Side-chain substitutions in a minibinder against a bacterial protein

The target is a bacterial pyridoxamine 5'-phosphate oxidase N-terminal domain-containing protein.

Target sequence: MAGGLAVLPVATSAADGTCDVSPKGDPAGLALVLDERTIEIPERPGNRRVDGYRNVLSNPHVGLIFFLPGRGDTLRINGRARLVREAPFFDRMVVKGNRPVLAMVVEVEQVFHHCAKAFLRSRLWEPETWQPDAVPSRPRIAKALERPEDSLAELEHYYGDQYANHLY

Starting binder sequence: GEQEEFERRRDEMLAFLREVRARILAGESDEESRRADREEFRRLFAPLVEAANATGDDADFFFALRVIAVAVNDDWVNFDLDNQ

The two are predicted to dock like this:
Amino acid sequence: MAGGLAVLPVATSAADGTCDVSPKGDPAGLALVLDERTIEIPERPGNRRVDGYRNVLSNPHVGLIFFLPGRGDTLRINGRARLVREAPFFDRMVVKGNRPVLAMVVEVEQVFHHCAKAFLRSRLWEPETWQPDAVPSRPRIAKALERPEDSLAELEHYYGDQYANHLY
Amino acid sequence: GEQEEFERRRDEMLAFLREVRARILAGESDEESRRADREEFRRLFAPLVEAANATGDDADFFFALRVIAVAVNDDWVNFDLDNQ
Repeated sequence: MAGGLAVLPVATSAADGTCDVSPKGDPAGLALVLDERTIEIPERPGNRRVDGYRNVLSNPHVGLIFFLPGRGDTLRINGRARLVREAPFFDRMVVKGNRPVLAMVVEVEQVFHHCAKAFLRSRLWEPETWQPDAVPSRPRIAKALERPEDSLAELEHYYGDQYANHLY
Repeated sequence: GEQEEFERRRDEMLAFLREVRARILAGESDEESRRADREEFRRLFAPLVEAANATGDDADFFFALRVIAVAVNDDWVNFDLDNQ
């Protein structure tokens, strides 16, 4: 089980080839290795995004990329996924009382260990290069495009402490 | 504790994989020995992955994932696990 703050991009596609790429994040671990050909990725309550799961039902092929913040290496995994609603490993993945309600079990077909020049060129792991103010804040975007009747102060409150405190 | 257990299991797996590589490079590998090596790999891998899951350490998890590549890619010679 991966520790710390980690984000796992998961790529899926429908039978007609339309694609979805979604990040998964979980400080208690994003995945378990079940055996030498199998990993699993849990889904806990509170996540309402289901596009990737619908894709898996019609097309089992998935792509994953694992990386360690601070390192240029990546591990890319391609495989075939199936969805399970219950398995013994669910009990090992409870976070703040939230037991998985679903898991994606991936039979691994390809693994690539690769130094990602993109991380080195972008200096992604160097925090002093980050520019969080290069785009409007989420509250300002929401004010302009989604919720123009709300005050900016209300949106700043919504996207501040309340948003950060309800990640599960 | 848990990290010491992981390191012991890691070293067992590395020693095994290096021994298998040496036998293959020496021309001492056939279908029966490959079957036996895959069985031994699975036997060593189960406690290794449990130990890696128990530590919660990102590097230990990544090591377990890199070991999967040996089995999945069926490449018992060109694997690179040296930066453990």

All structures and effects described here are computed, and none has been confirmed by experiment.

The first step combines N53H, G56M and I68Y in the binder and is predicted to weaken binding greatly. In the parent sequence, meaning the best design so far, Asn53 rests against target Leu32, Gly56 grazes the target's N-terminus, and Ile68 meets target Val33 and Glu36. The variant cannot be placed reliably on the target. A tyrosine ring may be too bulky at position 68, but any of the three substitutions could be responsible, and none is kept.

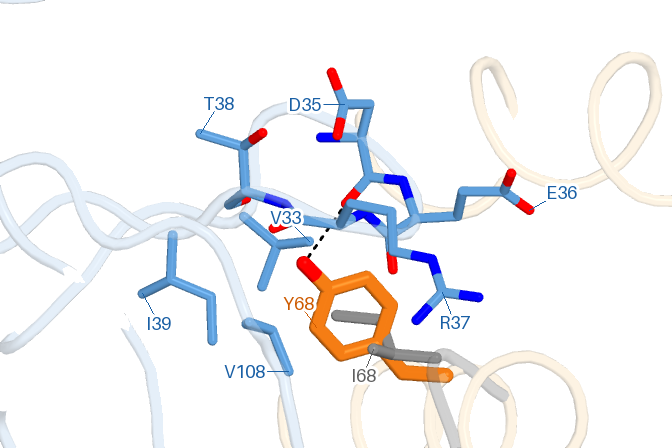
I68Y near target Val33, Glu36 and Val108, with the old side chain gray, the new one orange and target residues blue. The close-ups each come from a single predicted structure, whose polar contacts are dashed; the description keeps to bonds found in a majority of the models.

L65I, on the binder's third helix, is predicted to be harmless. Leu65 touches target Val33, Phe66 and Leu75, whereas isoleucine touches Leu75 and Ile77, and the salt bridge from binder Arg42 to target Glu36 is lost. One set of hydrophobic contacts apparently replaces another without gain, so Leu65 stays.

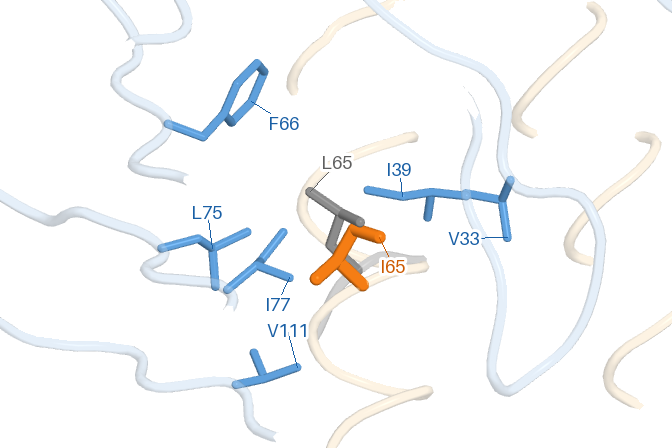
L65I among target Val33, Phe66, Leu75 and Ile77.

With R66A, predicted binding is essentially unchanged. Arginine lies against target His113, while alanine contacts target Leu75 instead, which suggests that the long, charged side chain is dispensable. The parent sequence is retained.

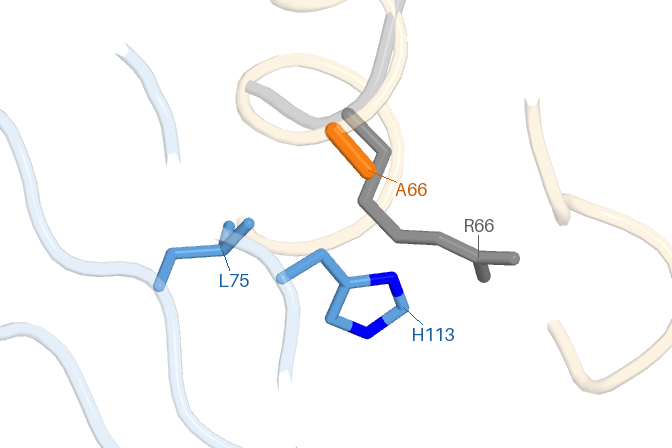
R66A beside target Leu75 and His113.

Together, F61I, F62E and R66I are predicted to be harmful. The binder's Phe61 and Phe62 cover a hydrophobic surface that includes target Val33, Phe66, Leu68 and Leu75. No dependable complex emerges for the variant, which is dropped. Burying a glutamate among these residues would plausibly be costly, although its effect is not isolated.

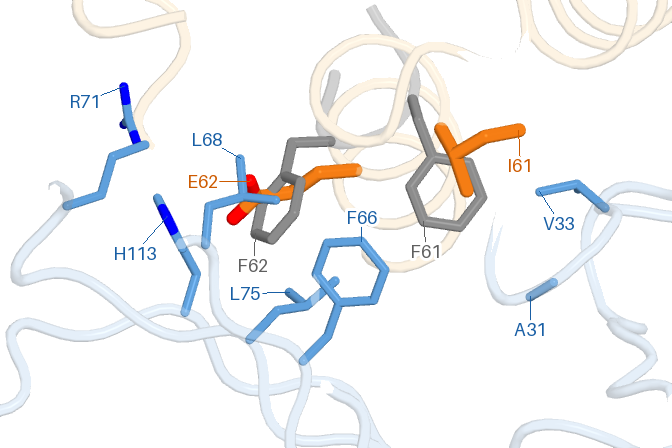
F62E and F61I with target Val33, Phe66, Leu68 and Leu75.

The next step, F45H with F62L and R66Y, is predicted to weaken binding and is also set aside. Phe45, on the binder's second helix, lies over target Val33, Asp35 and Glu36. Histidine there is more polar, and leucine at position 62 is smaller, so both may reduce nonpolar burial, though the new contacts are uncertain.

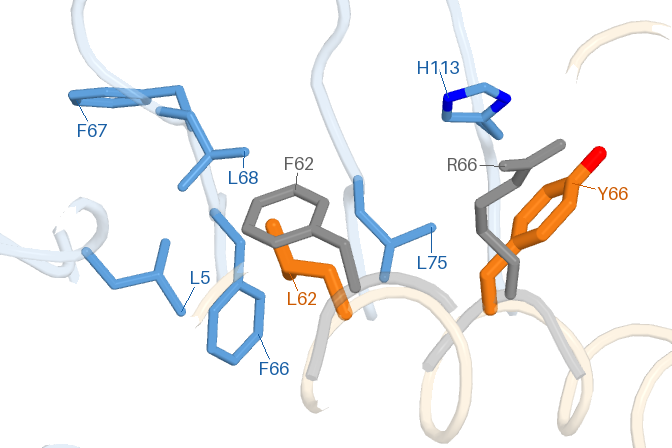
F62L and R66Y near target Phe66, Leu75 and His113.

Pairing F62G with I68F is predicted to be very harmful, and neither is kept. Glycine removes the ring that covers target Phe66 and Leu75 and tends to destabilize helices, while phenylalanine adds rigid bulk near target Glu36. Without a trustworthy model of the complex, either explanation remains open.

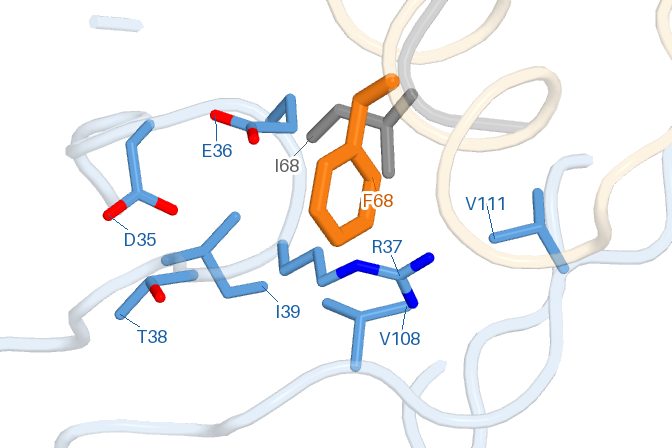
I68F, laid onto the parent's pose, near target Glu36, Arg37, Ile39 and Val108.

R42E and F62M are predicted to weaken binding sharply, so the parent sequence stands. The variant's placement is unresolved, but reversing the charge at position 42 would be expected to turn the salt bridge with target Glu36 into a repulsion. Methionine, though hydrophobic, also lacks the flat face of binder Phe62.

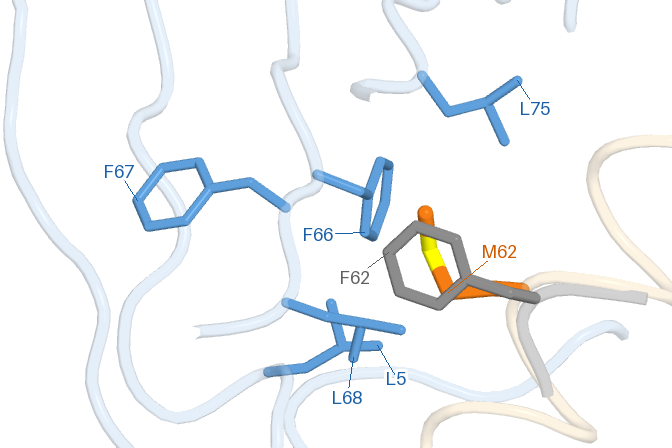
F62M beside target Phe66, Phe67, Leu68 and Leu75.

The single substitution A71F is predicted to strengthen binding. Ala71, late in the third helix, touches target Glu36 and makes a backbone hydrogen bond to target Arg37. Phenylalanine keeps only the Glu36 contact, and binder Val72 loses its contact with target Gln110. The ring may cover more of the glutamate's aliphatic stem, but the contacts alone do not explain the gain. Phe71 enters the parent sequence.

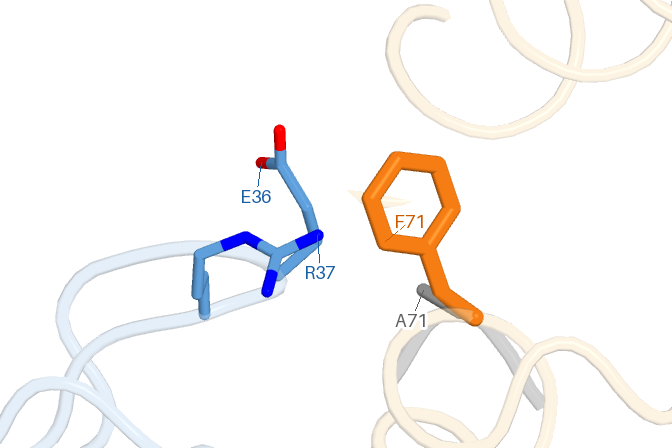
A71F next to target Glu36 and Arg37.

A step combining G56L, F62V and V72A is predicted to be strongly harmful and is discarded. Gly56 lies in a loop at the edge of the interface, whereas Phe62 contacts target Phe66, Thr74 and Leu75, and Val72 meets target Arg37, Val108 and Glu109. Shrinking both side chains may loosen the third helix at separate points, although the variant yields no reliable arrangement to inspect.

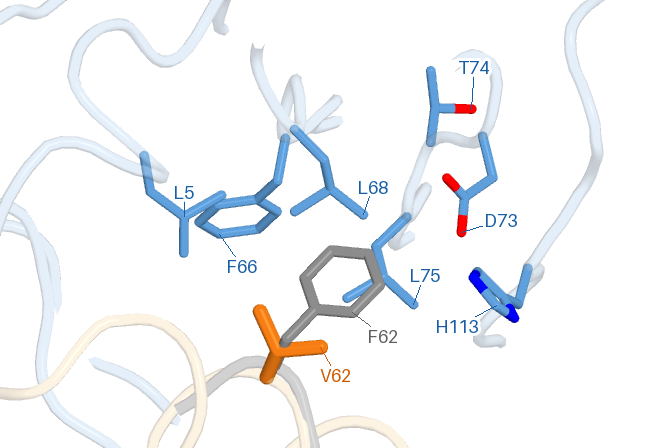
F62V with target Phe66, Thr74 and Leu75.

R42Y, F62Y and F71K together are predicted to weaken binding severely. The binder gives up both the Arg42 salt bridge and the Phe71 ring at target Glu36, and gains a hydroxyl near the hydrophobic surface around target Phe66. Lysine could in principle pair with Glu36, but no well-defined complex supports this. The parent sequence is unchanged.

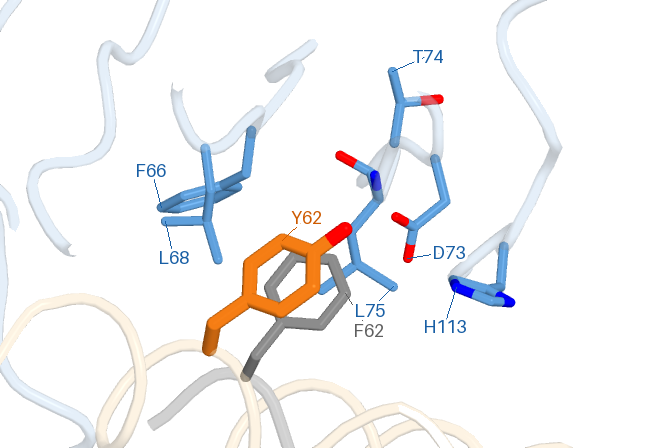
F62Y near target Phe66, Asp73, Thr74 and Leu75.

On its own, A69V is predicted to be highly harmful. Binder Ala69 sits against target Val111, and with valine the binder finds no convincing position. The likely reason is that the helix passes too close to this target strand to admit a branched side chain. Alanine remains.

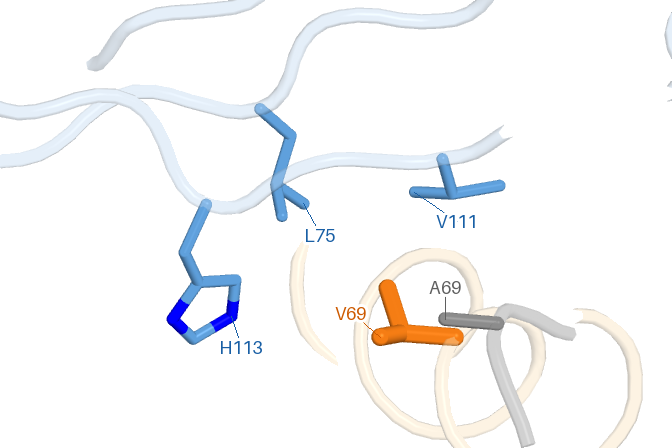
A69V facing target Leu75, Val111 and His113.

The combination of D58P, F61L and I68M is predicted to be helpful. Asp58 hydrogen-bonds to the backbone of target Gly3, Gly4 and Leu5, whereas proline, which often suits the start of a helix, rests on Gly4, Leu5 and Ala6. Leu61 only brushes target Ala31, Val33 and Phe66, which Phe61 covers. Met68 keeps target Glu36 and exchanges Val33 for Arg37 and Val108, perhaps because a flexible chain fits where the rings tried earlier may not. Binder Phe62 also gains target His113, and Leu65 gains target Ile77. All three substitutions are carried forward, with their individual contributions unknown.

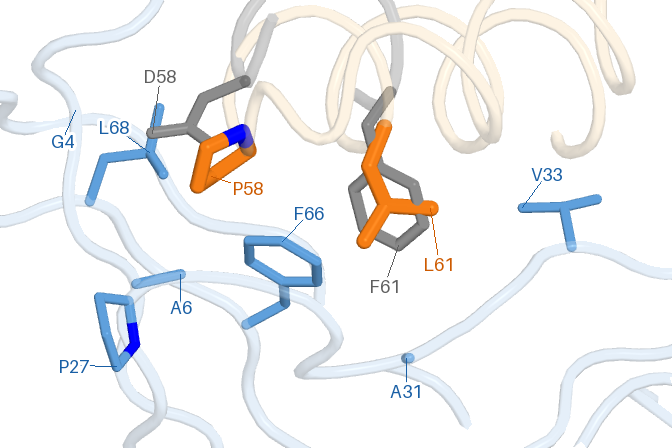
D58P and F61L with target Gly4, Ala6, Val33 and Phe66.

A64L with V72S is predicted to weaken binding, and the pair is rejected. Leucine makes fuller contact with target Val33 than alanine does, but serine only skims the target strand around Glu109 and Gln110 against which valine sits. Binder Arg42 also comes close to the like-charged target Arg37, and Phe62 loses target Thr74 and His113. Lost nonpolar packing at position 72 is a plausible cause, though leucine may also displace the helix.

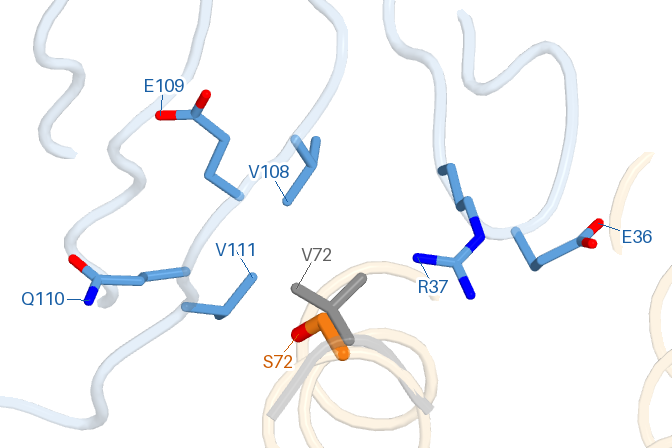
V72S beside target Arg37, Glu109, Gln110 and Val111.

Introducing A64V and A69G is predicted to strengthen binding, and both join the parent sequence. Val64 settles against target Val33, which alanine scarcely reaches, while Gly69 retains only a faint contact with target Val111. Binder Met68 gains target Ile39, although Asn53 loses a hydrogen bond to the backbone of target Val33. Filling space at position 64 while freeing it at 69 would be consistent with the A69V result, but neither substitution is tested alone.

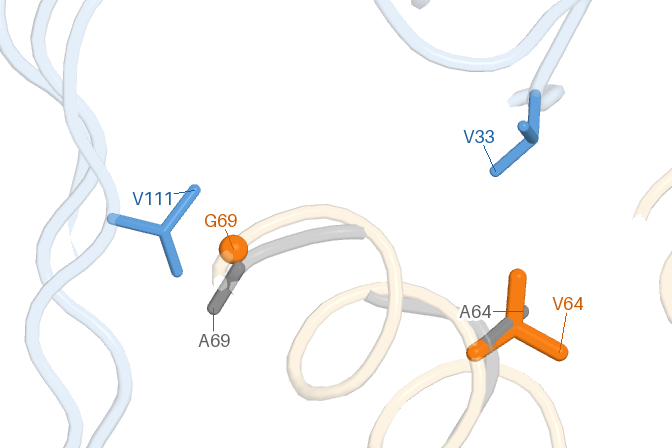
A69G and A64V with target Val111 and Val33.

P58R and F62D are jointly predicted to be harmful. Arginine reaches further than proline, touching target Gly4, Leu5, Ala6 and Leu68 and hydrogen-bonding to the Leu5 backbone. Aspartate, however, keeps only a marginal contact with target Leu75, out of the broad patch that Phe62 covers, and binder Leu61 loses target Phe66. The hydrophobic loss seems to outweigh the arginine's new contacts, and neither substitution is adopted.

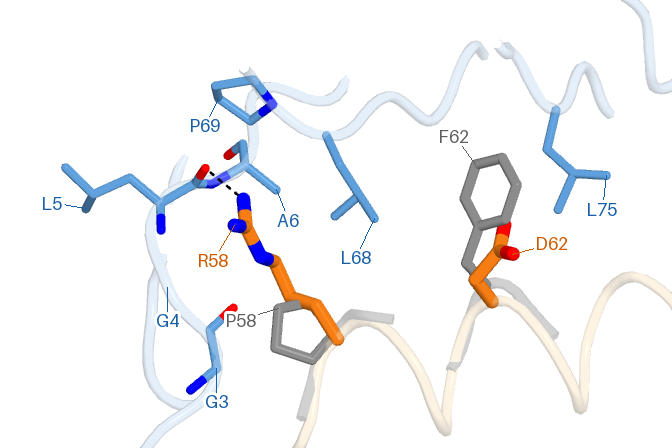
P58R and F62D near target Gly4, Leu5, Leu68 and Leu75.

E7D with V49A is predicted to be helpful, and both are kept. Position 7, on the first helix, has no stable target contact before or after, while position 49 touches target Val33 as either residue. Binder Asn53 regains its hydrogen bond to the Val33 backbone, while Leu65 and Met68 lose target Ile77 and Ile39, respectively. The smaller alanine may let the second helix sit closer, though a contribution from E7D cannot be excluded.

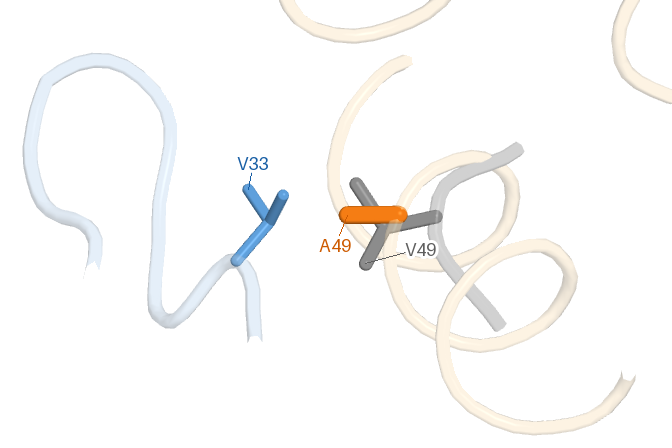
V49A against target Val33.

The best design overall carries E7D, V49A, D58P, F61L, A64V, I68M, A69G and A71F. It has a confidently modelled interface and is predicted to bind far more strongly than the starting binder.

Final binder sequence: GEQEEFDRRRDEMLAFLREVRARILAGESDEESRRADREEFRRLFAPLAEAANATGDPADLFFVLRVMGVFVNDDWVNFDLDNQ

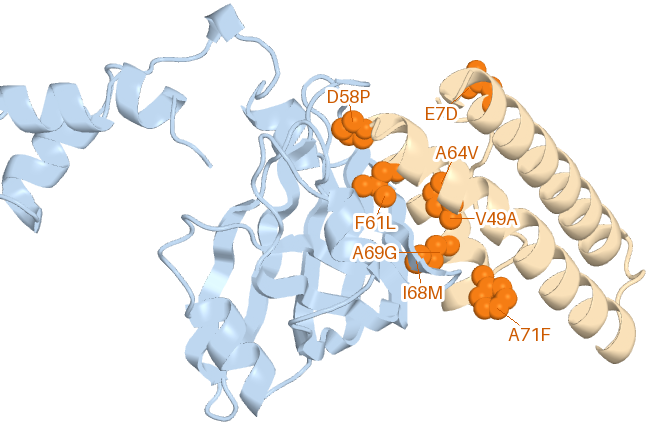
The final complex, with the target pale blue, the binder pale orange and side chains that differ from the start as orange spheres.

The predictions favor a binder whose third helix presents a hydrophobic face to this target: Leu61, Phe62 and Leu65 over the patch around target Phe66 and Leu75, Val64 on Val33, and Pro58 against the target's N-terminal segment. Further along, flexible Met68, aromatic Phe71 and nonpolar Val72 cover target Glu36, Arg37 and the neighboring strand. The second helix adds Phe45 and a small residue at position 49 over target Val33, a hydrogen bond from Asn53, and salt bridges from Arg42 to target Glu36 and from Glu50 to target Arg92.

Binder position 65 tolerates isoleucine and position 66 alanine, but position 69 appears to need alanine or glycine. The predictions also argue against replacing Phe62 or Arg42, placing an aromatic ring at position 68, or shrinking Val72, although these cautions rest on steps in which several residues change together.